# Designing a minibinder for a PadR-family regulator domain

This site poses a problem of mixed chemistry: a binder must cover nonpolar side chains spread over several helices while accommodating the histidines and charged groups around them. The target is a transcription regulator PadR N-terminal domain-containing protein, and the binder has 76 residues, with two helices joined by a long loop.

Target sequence: MMRNIFMGFIRIHLLHHASEGEIFGAEMMAELRRHGYLISSGTLYPILHSLEKDGYLTRRDEVVRGKVRKYYRITEKGINALEDAKKKIQELTEEVM

Starting binder: SSSAIDKVEKLLKKMEEFGDAIDAFLFGDNSSSSSSSSSTTTTTTTTTTTAELLEKLEKYAKRLLKLYKKLKKEEG

A model of the two together, with the target as the first chain:
């Protein structure tokens, strides 16, 4: 019922944090839990992949302690989308609050 | 009591429309974007403000959904 609004919030969180610096999946899992999202890795990683595929994030791989870790960085397209989303967030807040 | 359900349904609908609008922005390449003059500016706002608003909206949406489920349970 409200799943698509929470998925939208999650995407905005990912873009927001990526705009502050590179992010990776485990870090974002912890961050989303702090915001009260009960999200699994089976949900989060496809979202990150989709954002990369659509051009909002770019990925680089790095080996950390023998494991490949995927770091994501926001693109110019992602920054533009984040700015548009910020406007929508403000409008919704004023409309419902 | 049924008036309360109507109010909650209206608010949930507005939040659902927001989710649809975000979906369109993130997946729809806006064709008319950048016609702005790079004006710059302004940006006075801070990123923390966005995160704060989003957190408030998240809590608000969760409370509404819980209340709606409770009201529907009492109705049915």
């Amino acid at each position: 019922m409200m799943r698509n609004i929470f998925m939208g919030f999650i995407r905005i969180h990912l873009l927001h944090h990526a705009s502050e610096g590179e992010i990776f999946g485990a870090e974002m899992m912890a961050e989303l839990r702090r915001h009260g999202y009960l999200i699994s890795s089976g949900t989060l990683y496809p979202i990150l992949h989709s954002l990369e595929k659509d051009g909002y994030l770019t990925r680089r791989d790095e080996v950390v302690r023998g494991k490949v870790r995927k770091y994501y960085r926001i693109t110019e397209k992602g920054i533009n989308a984040l700015e548009d989303a910020k406007k929508k967030i403000q409008e919704l807040t004023e409309e419902v609050m | 009591s049924s008036s309360a359900i109507d109010k909650v349904e209206k608010l949930l609908k507005k939040m659902e429309e927001f989710g649809d609008a975000i979906d369109a922005f993130l997946f729809g390449d806006n064709s008319s974007s950048s016609s702005s003059s790079s004006s710059t500016t302004t940006t006075t706002t801070t990123t923390t403000t966005t995160a704060e608003l989003l957190e408030k909206l998240e809590k608000y949406a969760k409370r509404l959904l819980k209340l709606y489920k409770k009201l529907k349970k009492e109705e049915g």

All structures and outcomes here are computed, and none has been checked in the laboratory. Each round modifies the best design so far and is compared with it. Replaced residues belong to the binder, and the residues they contact belong to the target.

## Round 1

In p.Leu11Met/p.Glu16Phe, both replacements fall in the first helix, where Leu11 rests on target Val96 and Glu16 grazes Met1 and Ile5. Predicted affinity decreases, and the starting design stays. No reliable binding arrangement emerges, so contacts cannot show which replacement is responsible.

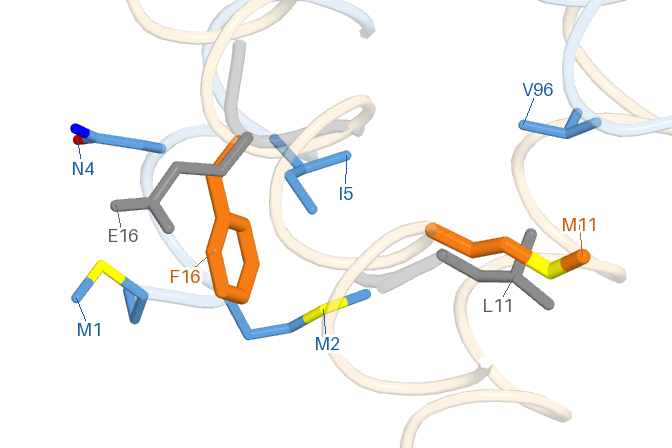
Replacements p.Leu11Met/p.Glu16Phe near target Met1, Ile5 and Val96, with old side chains gray, new ones orange and target residues blue. Here and below, any dashes link polar atoms that lie close in one sampled model; a bond that most other predictions lack is treated as absent in the text.

## Round 2

Next, p.Ala21Asp/p.Ala51Met replaces small side chains lying against target Lys88 and, from the second helix, His16. The pair is predicted to stabilize the complex and is kept. Met51 reaches His13 as well as His16, while Asp21 stays against Lys88. Wider coverage of the histidines and a favorable charge pairing may both help, although binder Lys14 loses its salt bridge to Glu95.

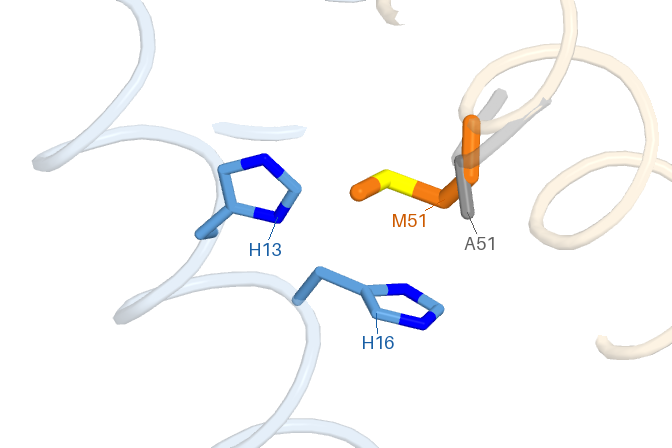
Replacement p.Ala51Met beside target His13 and His16.

## Round 3

With p.Glu17Arg/p.Phe25Ile, a residue lacking steady contacts reverses charge, and a ring on target Ala81 and Asp84 becomes aliphatic. Predicted affinity increases, and both carry forward. Ile25 preserves that packing and the backbone hydrogen bond to Tyr56, while Arg17 finds no steady partner. The benefit may be indirect: binder Asp21 now forms a salt bridge with Lys88, and binder Phe18 reaches Ile12.

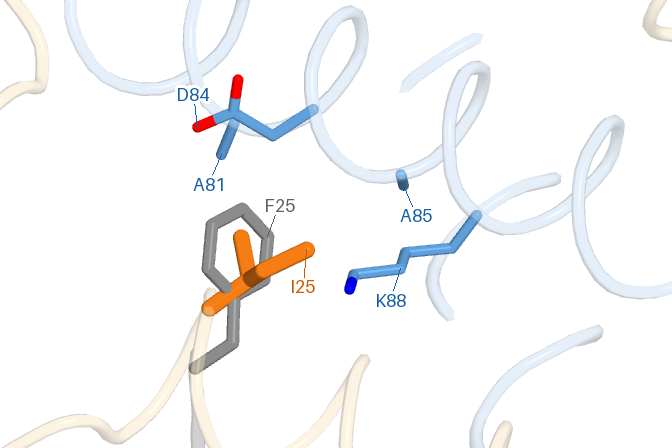
Replacement p.Phe25Ile among target Ala81, Asp84, Ala85 and Lys88.

## Round 4

The set p.Ile25Val/p.Glu55Thr/p.Ala61Ser alters residues touching target Ala81 and Asp84, His35, and Phe6, respectively. It is predicted to destabilize the complex and is dropped. Val25 and Ser61 keep the same partners, but Thr55 hardly reaches His35. Shorter side chains and a hydroxyl against a nonpolar ring are plausible costs.

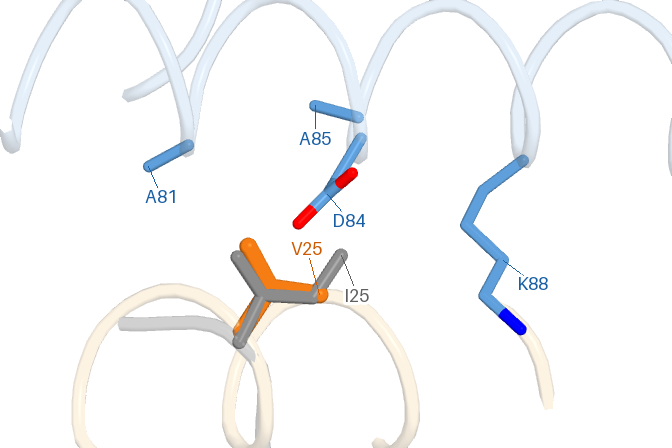
Replacement p.Ile25Val near target Ala81, Asp84, Ala85 and Lys88.

## Round 5

Before p.Asp20Asn/p.Leu54Ile/p.Leu57Gly, Asp20 hydrogen-bonds to target Asn4. Both leucines touch Phe9 and Ile89, with Leu54 also on Ile12 and His13, and Leu57 on Leu92 and Met97. Predicted affinity falls, so the set is discarded. Asn20 loses the hydrogen bond, Ile54 retains only Ile12 and His13, and Gly57 makes only glancing contact. Glycine probably leaves a cavity and weakens the helix.

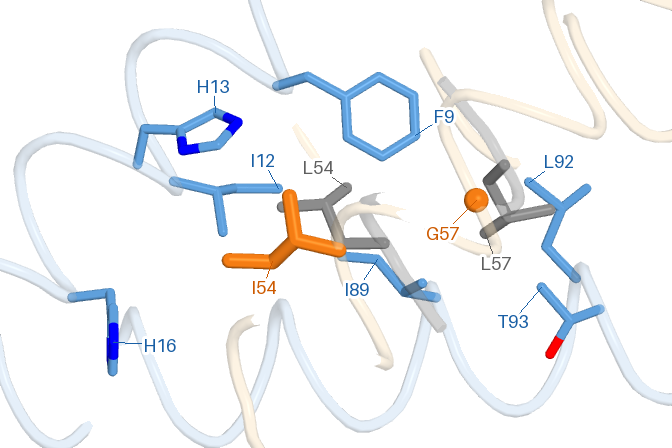
Replacements p.Leu54Ile/p.Leu57Gly facing target Phe9, Ile12, Ile89 and Leu92.

## Round 6

In p.Phe18Trp/p.Asp21Asn/p.Glu58Asp, Phe18 starts in a pocket including target Ile5, Phe9, Ile89 and Leu92. Asp21 pairs with Lys88, and Glu58 hydrogen-bonds to His13 and Tyr37. The combination is predicted to destabilize the complex and is not kept. Trp18 retains the packing and adds a hydrogen bond to the Lys88 backbone. However, Asn21 disengages and Asp58 loses its hydrogen bonds, which may outweigh that addition.

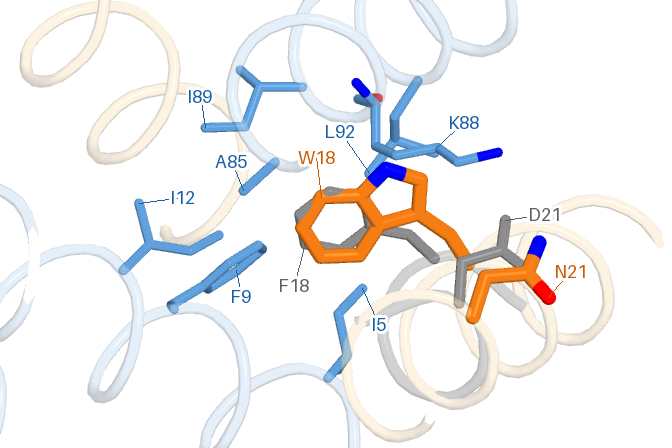
Replacements p.Phe18Trp/p.Asp21Asn near target Phe9, Lys88, Ile89 and Leu92.

## Round 7

The replacements are p.Asp21Arg/p.Phe27His/p.Leu53Arg/p.Lys62His. Asp21 pairs with target Lys88, Phe27 lies on Arg11, Leu53 skims Ile89, Gln90 and Thr93, and Lys62 touches Phe6 and hydrogen-bonds to the His35 backbone. Predicted affinity decreases, and none is retained. His27 and Arg53 gain hydrogen bonds to Arg11 and Gln90, but His62 loses the backbone bond. Arg21 puts positive charge beside Lys88, a likely source of repulsion.

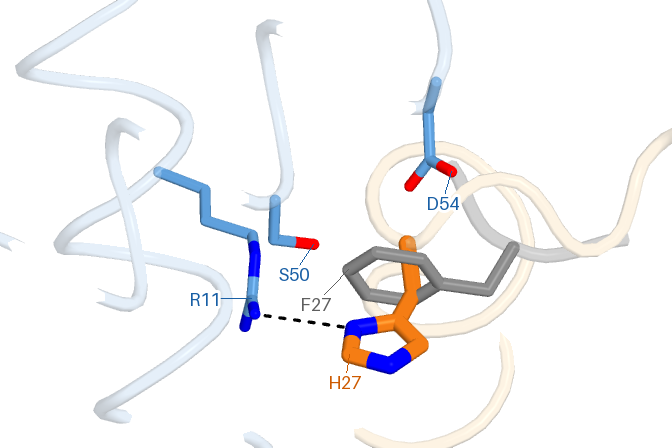
Replacement p.Phe27His near target Arg11, Ser50 and Asp54.

## Round 8

Two side chains shorten in p.Glu16Asp/p.Leu26Val. Glu16 touches target Met1, while Leu26 contacts Arg11, Leu51 and Tyr56, with a backbone hydrogen bond to the last. The shortening is predicted to destabilize the complex and is abandoned. Asp16 only brushes the target, and Val26 loses both interactions with Tyr56, suggesting that it lacks the necessary reach.

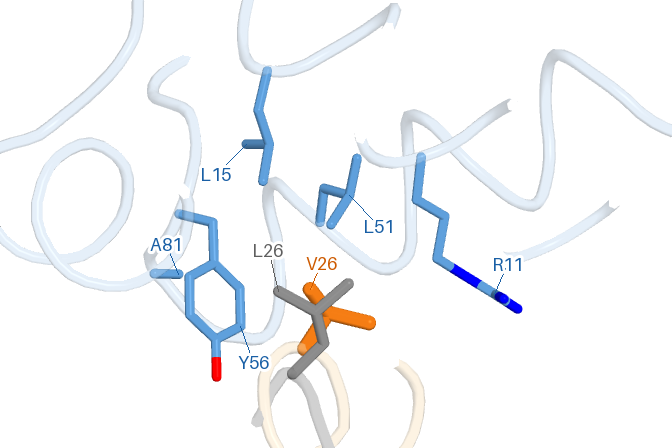
Replacement p.Leu26Val beside target Arg11, Leu51 and Tyr56.

## Round 9

For p.Lys14Tyr/p.Thr47Gly/p.Tyr60Lys, Lys14 initially touches target Val96 and hydrogen-bonds to the Glu95 backbone. Loop residue Thr47 touches Lys86, and Tyr60 covers Val96 and Met97. Predicted affinity rises, making this the best design so far. Tyr14 lies across Glu95 and Val96, and binder Met15 also reaches Val96. Lys60 keeps Met97 and its predecessor's hydrogen bond to the Val96 backbone, while Gly47 disengages. Better coverage by the first helix may explain the gain.

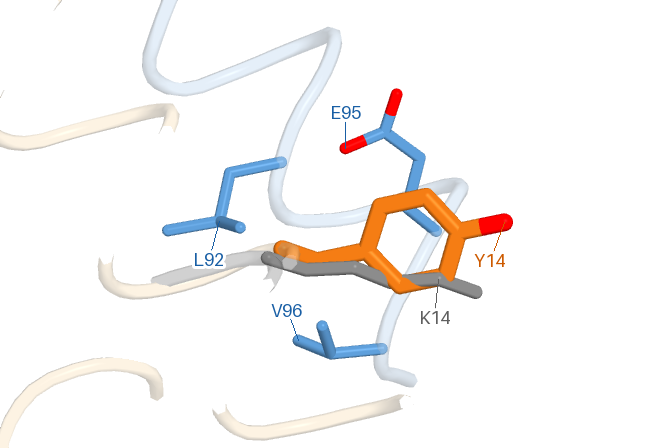
Replacement p.Lys14Tyr near target Leu92, Glu95 and Val96.

## Round 10

The pair p.Leu54Ser/p.Glu58His replaces the leucine on target Phe9, Ile12, His13 and Ile89, and the glutamate bonded to His13 and Tyr37. Predicted affinity is essentially unchanged, and the pair is not adopted. Ser54 gives up most packing, while His58 loses the hydrogen bonds but lies against Phe6, Phe9 and Tyr37. Its aromatic contacts may offset the losses.

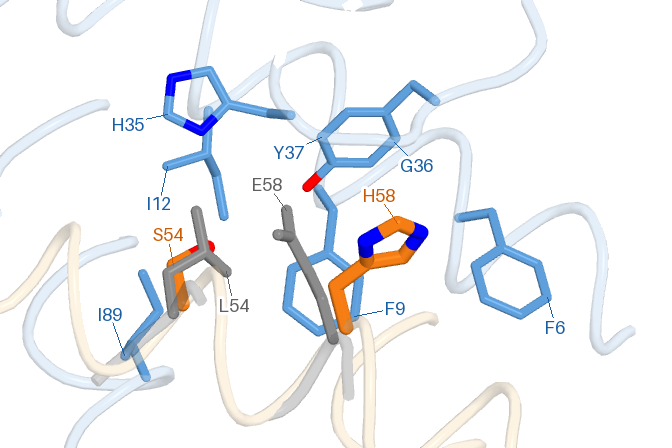
Replacements p.Leu54Ser/p.Glu58His near target Phe6, Phe9, Ile12 and Tyr37.

## Round 11

In p.Thr42Pro/p.Leu65Met, Thr42 is a loop residue without a steady partner, and Leu65 rests on target Met2 and Phe6. Predicted stability stays about level, so the previous design stands. Pro42 remains unengaged and Met65 keeps the same partners, consistent with a conservative nonpolar exchange.

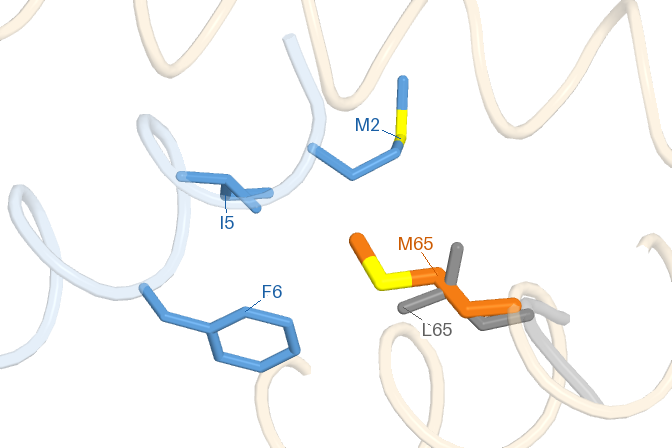
Replacement p.Leu65Met beside target Met2, Ile5 and Phe6.

## Round 12

Along the second helix, p.Met51Leu/p.Leu54Phe/p.Leu57Thr changes the methionine on target Ile12 and His16 and both leucines on Phe9 and Ile89. Predicted affinity drops sharply, and the set is discarded. The binder cannot be placed with confidence. A bulky ring at 54 and a shorter, polar residue at 57 might spoil the fit, but no contacts are available to confirm this.

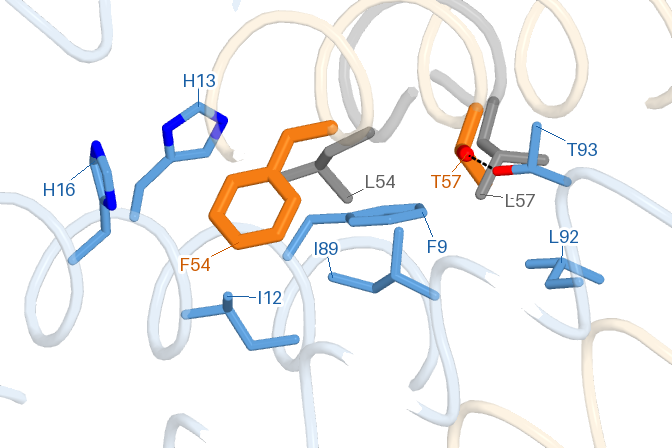
Replacements p.Leu54Phe/p.Leu57Thr near target Phe9, Ile12, Ile89 and Leu92.

## Round 13

Under p.Ile25Phe/p.Thr45Gln/p.Leu53Ile/p.Leu65Ala, the outgoing Ile25 touches target Ala81 and Asp84, and Leu65 touches Met2 and Phe6. Leu53 is only loosely engaged, and loop residue Thr45 has no steady partner. These replacements are predicted to destabilize the complex severely and are dropped. No dependable arrangement remains to interpret. Since the starting design accommodates Phe25, trimming Leu65 is a reasonable suspect, though it is never tried alone.

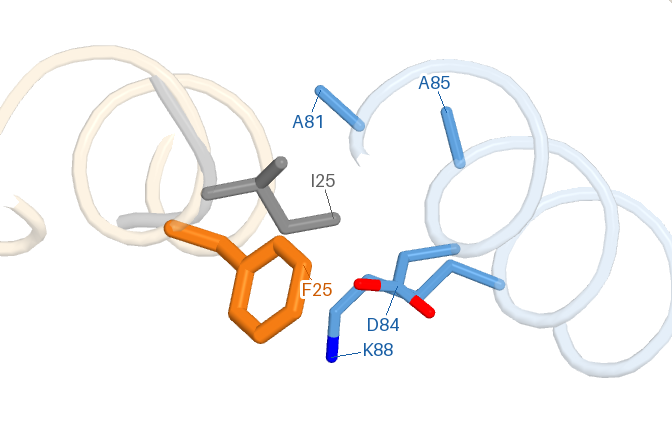
Replacement p.Ile25Phe among target Ala81, Asp84, Ala85 and Lys88.

## Round 14

The set p.Leu26Phe/p.Ser33Pro/p.Thr42Pro/p.Glu58His changes two unengaged loop residues, the leucine on target Arg11, Leu51 and Tyr56, and the glutamate bonded to His13 and Tyr37. It is predicted to stabilize the complex, and all four carry forward. Phe26 keeps the old contacts and adds Leu15 and Ala81. His58 lies against Phe6, Phe9, Gly36 and Tyr37, and neither proline makes steady contact. Fuller packing at 26 is a plausible contributor, though its share is not isolated.

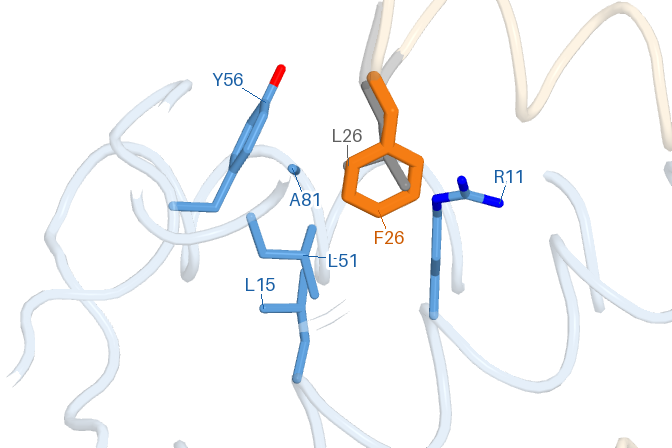
Replacement p.Leu26Phe among target Arg11, Leu15, Leu51, Tyr56 and Ala81.

## Round 15

In p.Ile25Lys/p.Met51Tyr/p.Lys56Met/p.Lys60Met, Ile25 begins on target Ala81, Asp84 and Ala85, and Met51 on His13 and His16. Both lysines touch Met97, with Lys60 also on Val96. A large decrease in predicted affinity rules the set out. The modelled arrangement is too uncertain to explain it, though charge at 25 or bulk at 51 could disrupt packing.

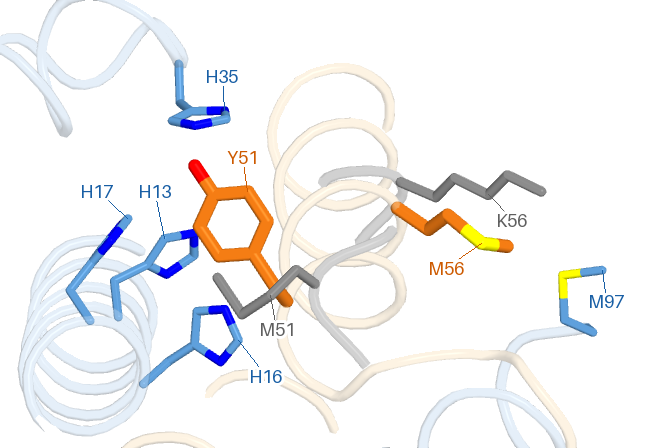
Replacements p.Met51Tyr/p.Lys56Met near target His13, His16 and Met97.

## Round 16

Ahead of p.Arg17Lys/p.Ile25Tyr/p.Met51Ile/p.Leu65Arg, Arg17 has acquired a salt bridge to target Glu95. Ile25 covers Ala81, Asp84 and Ala85, Met51 covers His13 and His16, and Leu65 covers Met2 and Phe6. Predicted affinity declines, and the set is left behind. Ile51 keeps its partners, Tyr25 hydrogen-bonds to Asp84 but leaves Ala85, and Arg65 leaves Phe6. The salt bridges from binder positions 17 and 21 both disappear, probably adding to the cost.

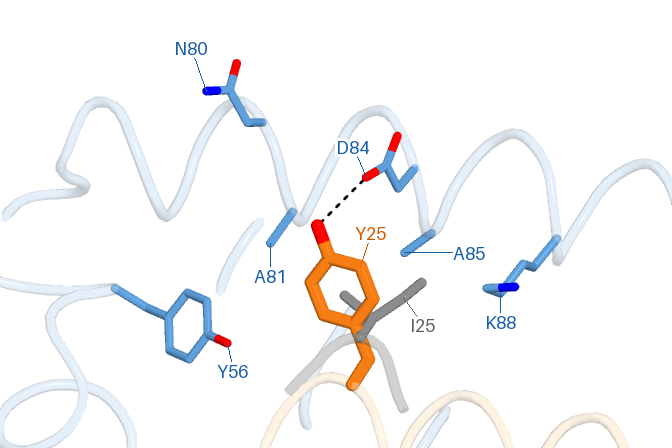
Replacement p.Ile25Tyr near target Tyr56, Ala81, Asp84 and Ala85.

## Round 17

The pair p.Ile25Leu/p.Glu55His reshapes the side chain on target Ala81, Asp84 and Ala85 and replaces a glutamate hydrogen-bonded to His35. It is predicted to destabilize the complex and is not kept. Leu25 loses Ala81, His55 touches His35 without the hydrogen bond, and binder Leu57 loses Ile89. Both branching and polar pairing may matter here.

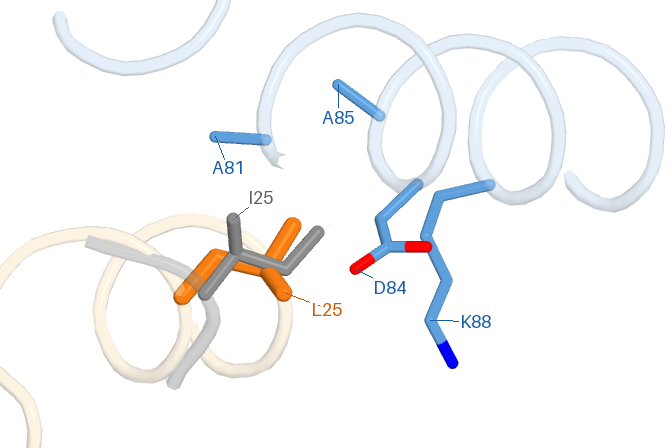
Replacement p.Ile25Leu beside target Ala81, Asp84 and Ala85.

## Round 18

With p.Ser39Gly/p.Leu54Ser/p.Leu65Met, an unengaged loop serine changes alongside Leu54, on target Phe9, Ile12 and His13, and Leu65, on Met2 and Phe6. Predicted affinity decreases, and the set is dropped. Gly39 grazes Lys87, Ser54 keeps only Phe9, and Met65 only Met2. Ser54 and Met65 each appeared in a neutral round, so their cost seems to depend on context. Here His58 is already present and offers no fresh compensation.

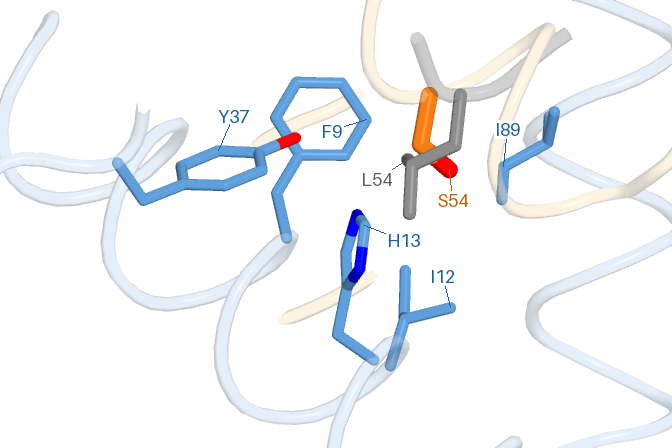
Replacement p.Leu54Ser near target Phe9, Ile12 and His13.

## What the target asks of a binder

The best design overall comes from round 14 and incorporates rounds 2, 3 and 9. Its predicted affinity is far higher than that of the start, and its interface is modelled with confidence.

Final binder: SSSAIDKVEKLLKYMERFGDDIDAIFFGDNSSPSSSSSSTTPTTTTGTTTMELLEKLHKKAKRLLKLYKKLKKEEG

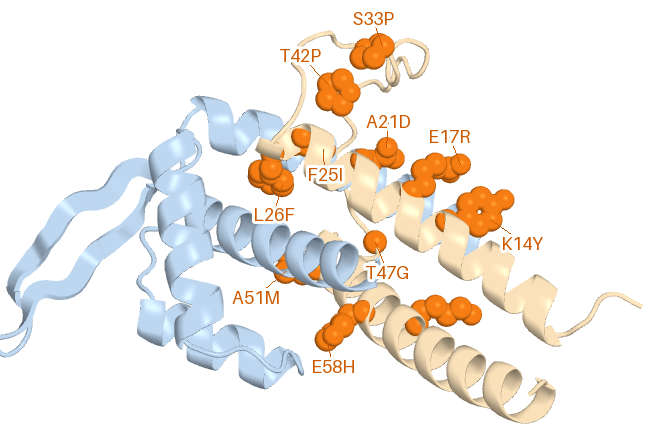
The final complex, with the target pale blue, the binder pale orange and side chains that differ from the start as orange spheres.

Because replacements come in groups, preferences at single positions remain inferences. The predictions favor a nonpolar core of binder Met15, Phe18, Ile22, Leu54 and Leu57 over the target surface around Ile5, Phe9, Ala85, Ile89 and Leu92. They favor isoleucine at binder position 25 against target Ala81 and Ala85, and phenylalanine at 26 beside Leu15 and Tyr56. Binder Tyr14 suits target Val96, Met51 suits His13 and His16, and His58 and Leu65 cover Phe6.

Around this core, the predictions favor complementary polar groups: binder Asp21 with target Lys88, Arg17 with Glu95, and Glu55 with His35. They argue against positive charge at binder position 21, shortening 26, 57 or 65, and combining small or polar replacements along the second helix's packing face. An added hydrogen bond is not expected to rescue a design that gives up packing or salt bridges elsewhere.